The target is a YlxR domain-containing protein from a cyanobacterium. The site lies on its helices, where exposed nonpolar side chains sit among acidic residues and lysines. The binder is a 114-residue nanobody, numbered sequentially along its chain rather than by an antibody scheme.

Target: MRKPNKIKNYRRCISCQKIDHKSNFFRVVKNNAQQIITVDQGMGRSAYICKNVDCVAIAEKKRLAKALKTSIPSDIYQQLWQKLKETKNTVK

Starting binder: QVQLVESGGGLVQVGGSLRLSCVVSGSDLPLYLLGWYRQAPGKRREMVADISVTGLATYAGSVKGRFTISRDNAKKTSYLQMNNVKPEDTGVYYCRLLHDDDYWGQGTQVTVSS

All structures here are computed models, and the binding outcomes are predictions drawn from them, not measurements. Each variant is built on and compared with the template, the best design up to that point.

## Variant 1: position 31

The first replacement is L to Y at position 31, where the CDR1 leucine has no steady target contact. The predicted binding call is a loss. The variant cannot be placed reliably on the target; tyrosine may be too bulky for the loop as arranged here.

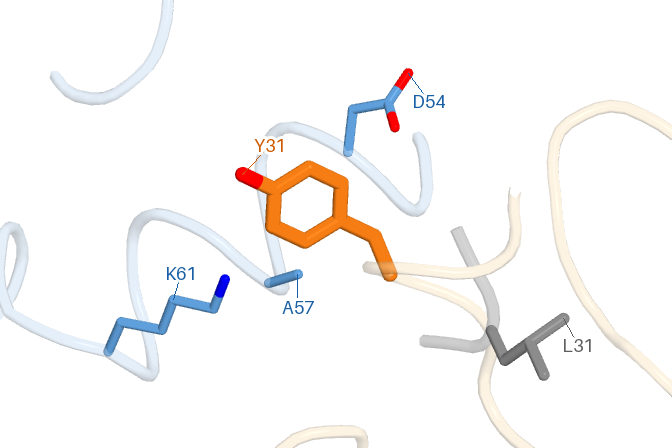
L to Y at position 31, overlaid on the template's pose, with the old side chain gray, the new one orange and target D54, A57 and K61 blue. In every panel, a dashed line is a polar contact in that particular model; the discussion ignores those that don't recur across predictions.

## Variant 2: position 100

D to M at position 100 removes a CDR3 aspartate that lies near the like-charged target D54 and hydrogen-bonds through its backbone to target K88. Modeled binding is far weaker than the template's. The pose becomes uncertain, so any relief of repulsion is apparently outweighed, perhaps by a change in loop shape.

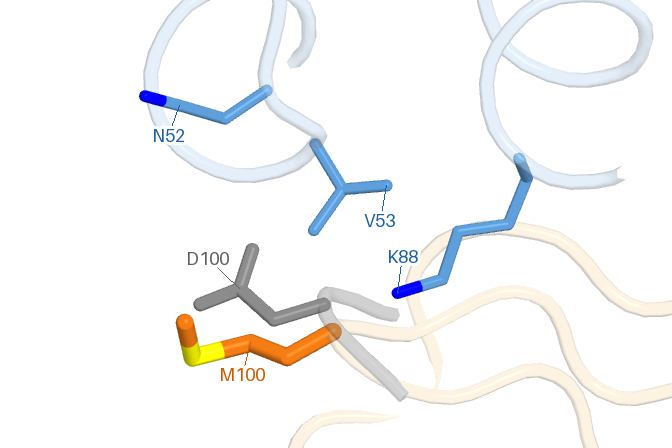
D to M at position 100, with target N52, V53 and K88.

## Variant 3: position 102

D to Q at position 102 alters a CDR3 residue that only grazes target K88, N89 and T90. The replacement is predicted to disfavor binding strongly. No dependable pose emerges. The negative charge may matter near the target's lysines even without close contact.

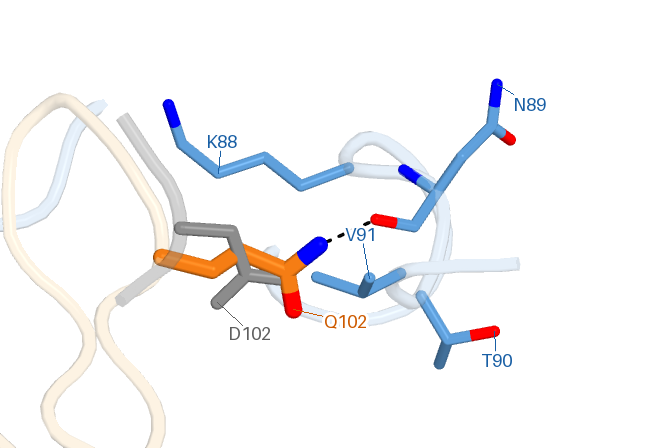
D to Q at position 102, with target K88, N89, T90 and V91.

## Variant 4: position 102

With D to G at position 102, which removes that lightly touching side chain, computed binding comes out weaker. Glycine makes no lasting contact, binder T58 loses its hydrogen bond to target Q78, and binder H99 leaves target V53. Both replacements here remove the charge, a plausible shared cause.

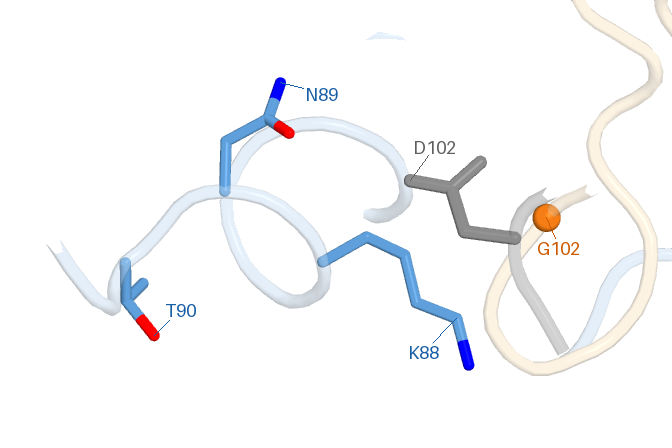
D to G at position 102, with target K88, N89 and T90.

## Variant 5: position 56

L to F at position 56 changes a CDR2 leucine resting against target Y77 and Q78. Predicted binding drops sharply. The model finds no convincing placement, possibly because a rigid ring cannot fit where the branched leucine does.

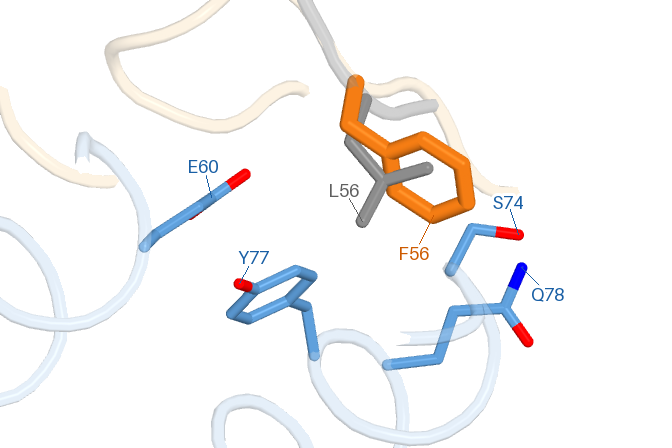
L to F at position 56, with target E60, S74, Y77 and Q78.

## Variant 6: position 52

S to E at position 52 replaces a CDR2 serine that hydrogen-bonds to target E60 and lies against target W81. The predicted call is a large loss, with the pose unresolved. Glutamate likely crowds this spot and sets a negative charge against E60 where a hydrogen-bond donor stood.

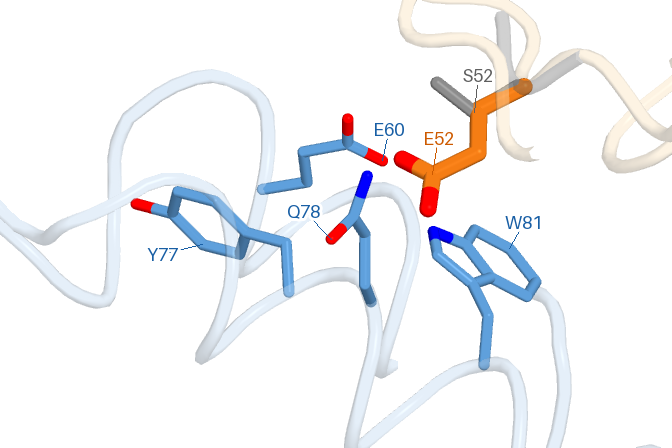
S to E at position 52, overlaid on the template's pose, with target E60, Y77, Q78 and W81.

## Variant 7: position 96

R to A at position 96 shortens a CDR3 arginine that brushes target K85, K88 and T90. In this variant, modeled binding is much weaker than in the template, and the pose is unreliable. Such marginal contacts do not explain the drop.

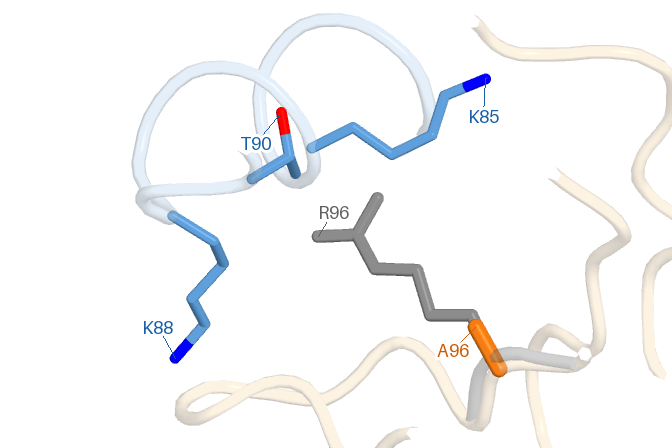
R to A at position 96, overlaid on the template's pose, with target K85, K88 and T90.

## Variant 8: position 56

L to S at position 56 puts a small polar residue in place of the leucine against target Y77 and Q78. This is predicted to work heavily against binding, and no trustworthy pose results. Since phenylalanine also fares poorly, the patch seems to need a nonpolar side chain of about leucine's size and shape.

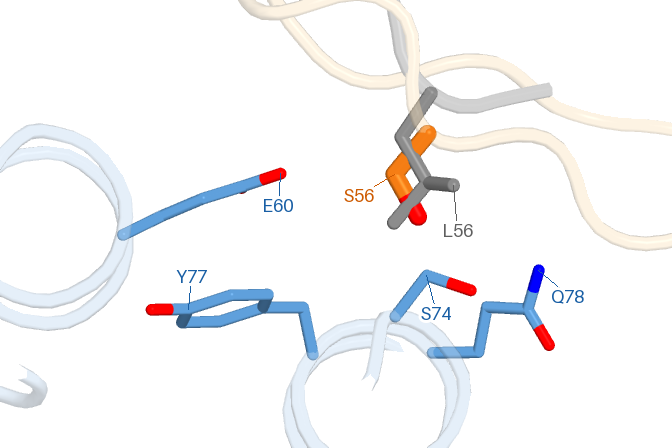
L to S at position 56, with target E60, S74, Y77 and Q78.

## Variant 9: position 30

P to K at position 30 changes a CDR1 proline with no stable target contact. Computed binding comes out stronger, and this variant becomes the template.

The lysine makes no steady contact either, but the interface shifts. Binder L31 now packs against target A57 and I58, and binder L56 reaches target E60. Binder Y32 gives up its packing with target V53 and D54 and its hydrogen bond to D54. Removing proline's backbone constraint probably lets CDR1 settle differently.

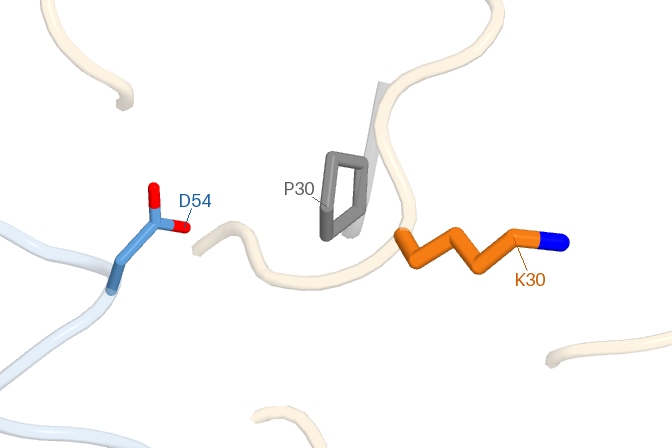
P to K at position 30, with target D54.

## Variant 10: position 52

S to T at position 52 adds a methyl group to the serine contacting target E60 and W81. Expected binding goes down. Threonine keeps both interactions, but the preceding shift reverses: binder Y32 regains its contacts, while binder L31 and L56 lose their new ones. As with glutamate, extra bulk appears unwelcome here.

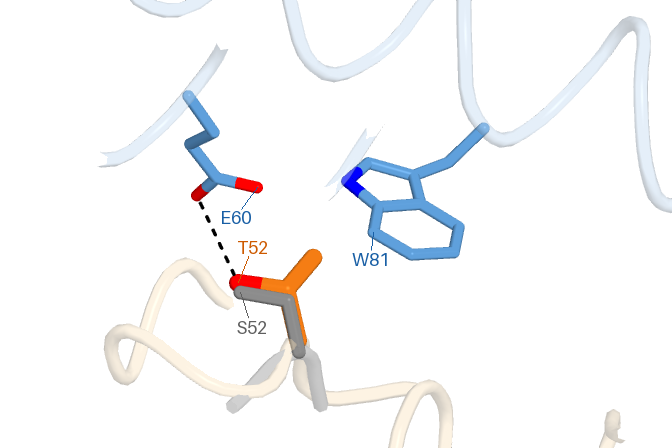
S to T at position 52, with target E60 and W81.

## Variant 11: position 50

D to G at position 50 removes a CDR2 aspartate that lies against target K85 and forms a salt bridge with it. The predicted call is a heavy loss, with no well-defined pose. Glycine cannot pair with the lysine, which suggests that the bridge anchors the binder.

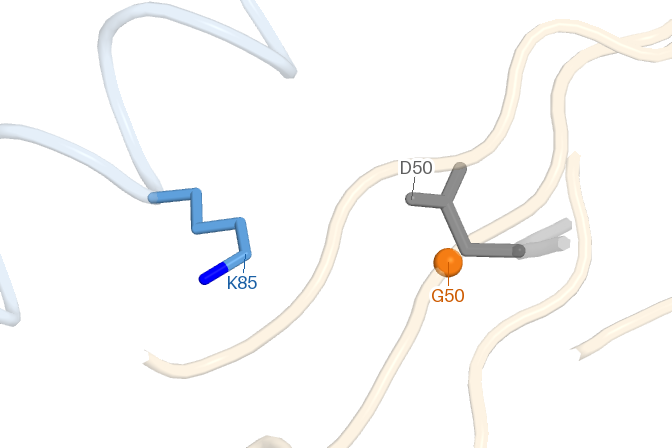
D to G at position 50, with target K85.

## Variant 12: positions 31 and 53

This variant combines L to Y at position 31 with V to F at position 53. The leucine packs against target A57 and I58, while the CDR2 valine only skims target A57 and K61. Modeled binding is stronger than the template's, and both replacements carry forward.

Binder Y31 spreads across target D54, A57, I58 and K61 and hydrogen-bonds to K61, whereas binder F53 has no steady contact. A ring with a hydroxyl plausibly suits this partly polar surface. Yet the same tyrosine is unfavorable in variant 1, so it may depend on binder K30 or F53, and neither replacement can be credited alone.

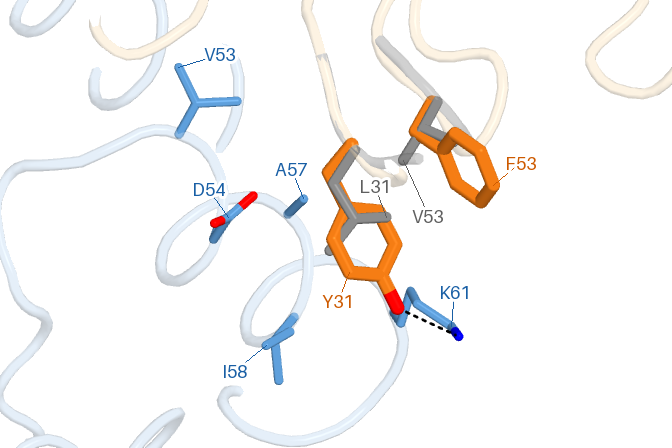
L to Y at position 31 and V to F at position 53, with target V53, D54, A57, I58 and K61.

## Variant 13: position 58

T to L at position 58 alters a CDR2 threonine that now only grazes target Q78. The replacement is predicted to disfavor binding. Leucine touches Q78 just as lightly, while binder Y31 loses target K61 and binder L33 loses target K85. The larger side chain may nudge the whole binder.

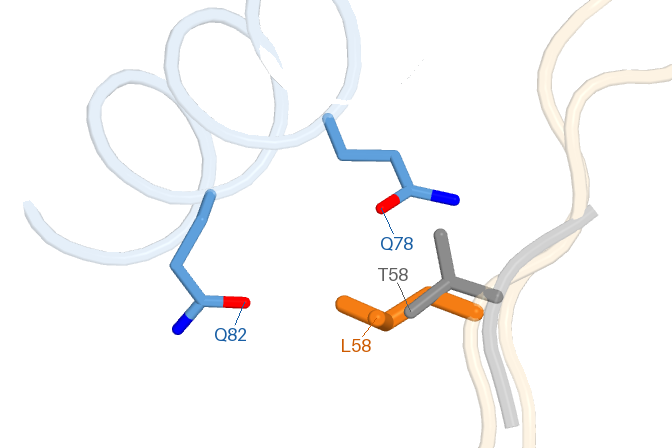
T to L at position 58, with target Q78 and Q82.

## Variant 14: position 33

With L to Y at position 33, replacing a CDR1 leucine seated on target W81 and K85, computed binding comes out far weaker. The tyrosine contacts target E60, S74, Y77 and W81, hydrogen-bonding to E60 and, through the backbone, to Q78. However, the hydrogen bonds from binder Y31 to target K61 and from binder A57 to target Q78 disappear. The ring probably gains its contacts by displacing the binder.

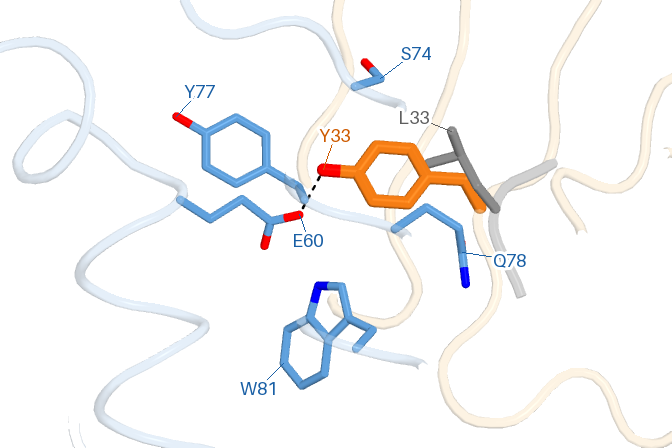
L to Y at position 33, with the old binder overlaid on the new pose, and target E60, S74, Y77, Q78 and W81.

## Variant 15: positions 50 and 58

D to N at position 50 and T to I at position 58 together change the salt-bridge partner of target K85 and the light contact with target Q78. Predicted binding falls steeply, leaving the pose in doubt. Losing the charge would fit the glycine result, but a larger residue at 58 is also unfavorable in variant 13, so either could contribute.

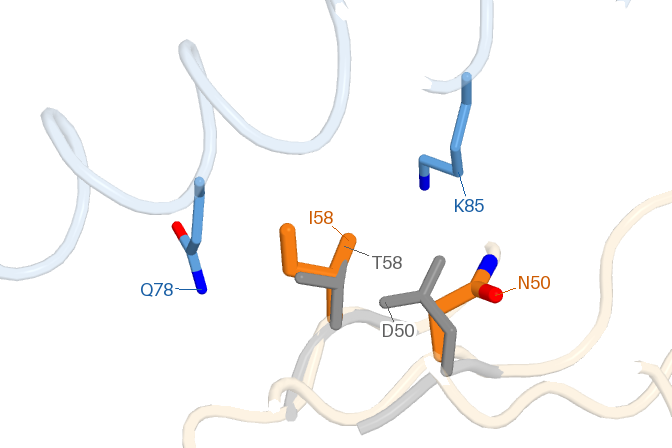
D to N at position 50 and T to I at position 58, overlaid on the template's pose, with target Q78 and K85.

## Variant 16: position 54

T to R at position 54 replaces a CDR2 threonine that hydrogen-bonds to target E60 and nestles against E60 and K61. The predicted call is a large loss, without a reliable pose. Arginine could in principle pair with E60, but is likely too long and repelled by K61.

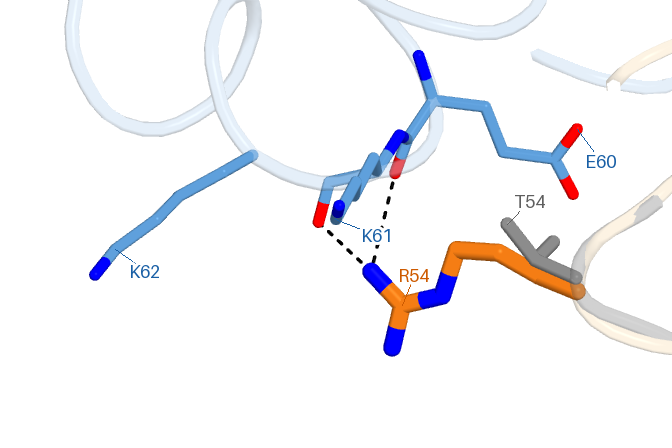
T to R at position 54, with target E60, K61 and K62.

## Variant 17: position 57

A to P at position 57 changes a CDR2 residue whose backbone hydrogen-bonds to target Q78. Modeled binding is about as strong as in the template, which is kept. Binder L33 trades target K85 for target V53. The hydrogen bond survives, presumably because it uses the carbonyl, which proline retains.

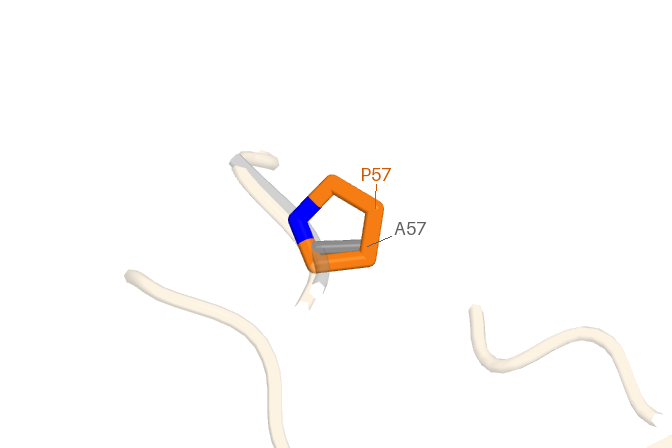
A to P at position 57, with no target residue close enough to draw.

## Variant 18: position 96

R to N at position 96 replaces the arginine, which now lightly touches target K85 and K88. This is predicted to favor binding, and the variant becomes the template.

Asparagine has no steady contact. Binder L98 gains packing against target V53, while binder D100 loses its backbone hydrogen bond to target K88. Less positive charge near the lysines may help, but alanine also removes that charge and fares poorly, so asparagine's polar group or the changed template probably matters too.

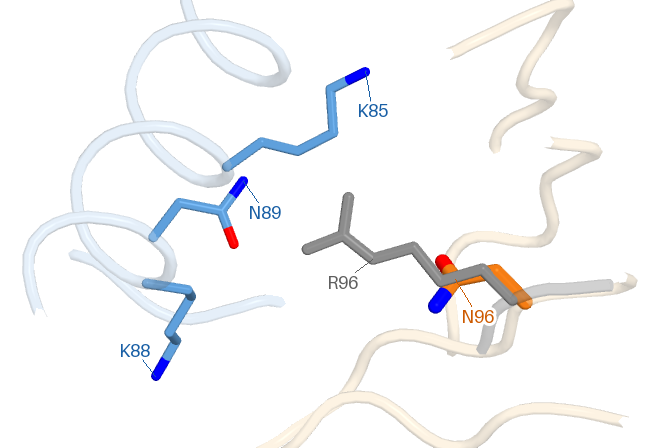
R to N at position 96, with target K85, K88 and N89.

## The resulting design

Variant 18 is the best overall, with a confidently modeled interface and far stronger predicted binding than the start. It carries P to K at position 30, L to Y at position 31, V to F at position 53 and R to N at position 96.

Final binder: QVQLVESGGGLVQVGGSLRLSCVVSGSDLKYYLLGWYRQAPGKRREMVADISFTGLATYAGSVKGRFTISRDNAKKTSYLQMNNVKPEDTGVYYCNLLHDDDYWGQGTQVTVSS

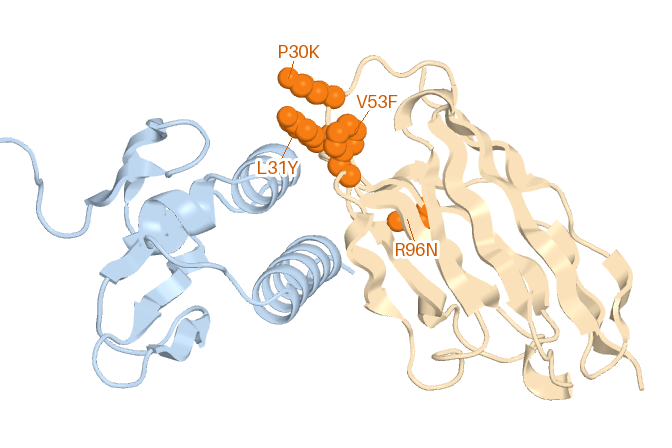
The final complex, with the target pale blue, the binder pale orange and side chains that differ from the start as orange spheres.

## What the target wants

The predictions favor a close-fitting CDR2: aspartate at 50 for target K85, small hydroxyl side chains at 52 and 54 for target E60, leucine at 56 against target Y77 and Q78, and a backbone at 57 that can bond to Q78. In CDR1 they favor leucine at 33 on target W81 and K85, and tyrosine at 31 reaching target K61 when accompanied by binder K30 and F53. In CDR3, binder L98 and H99 cover target V53, with H99 hydrogen-bonding to target D54, though neither position is varied.

The predictions disfavor added bulk at binder positions 33, 52, 54, 56 and 58, a small polar residue at 56, and removal of the aspartates at 50, 100 and 102. Binder positions 30 and 96 show that residues with little direct contact can still shift predicted binding.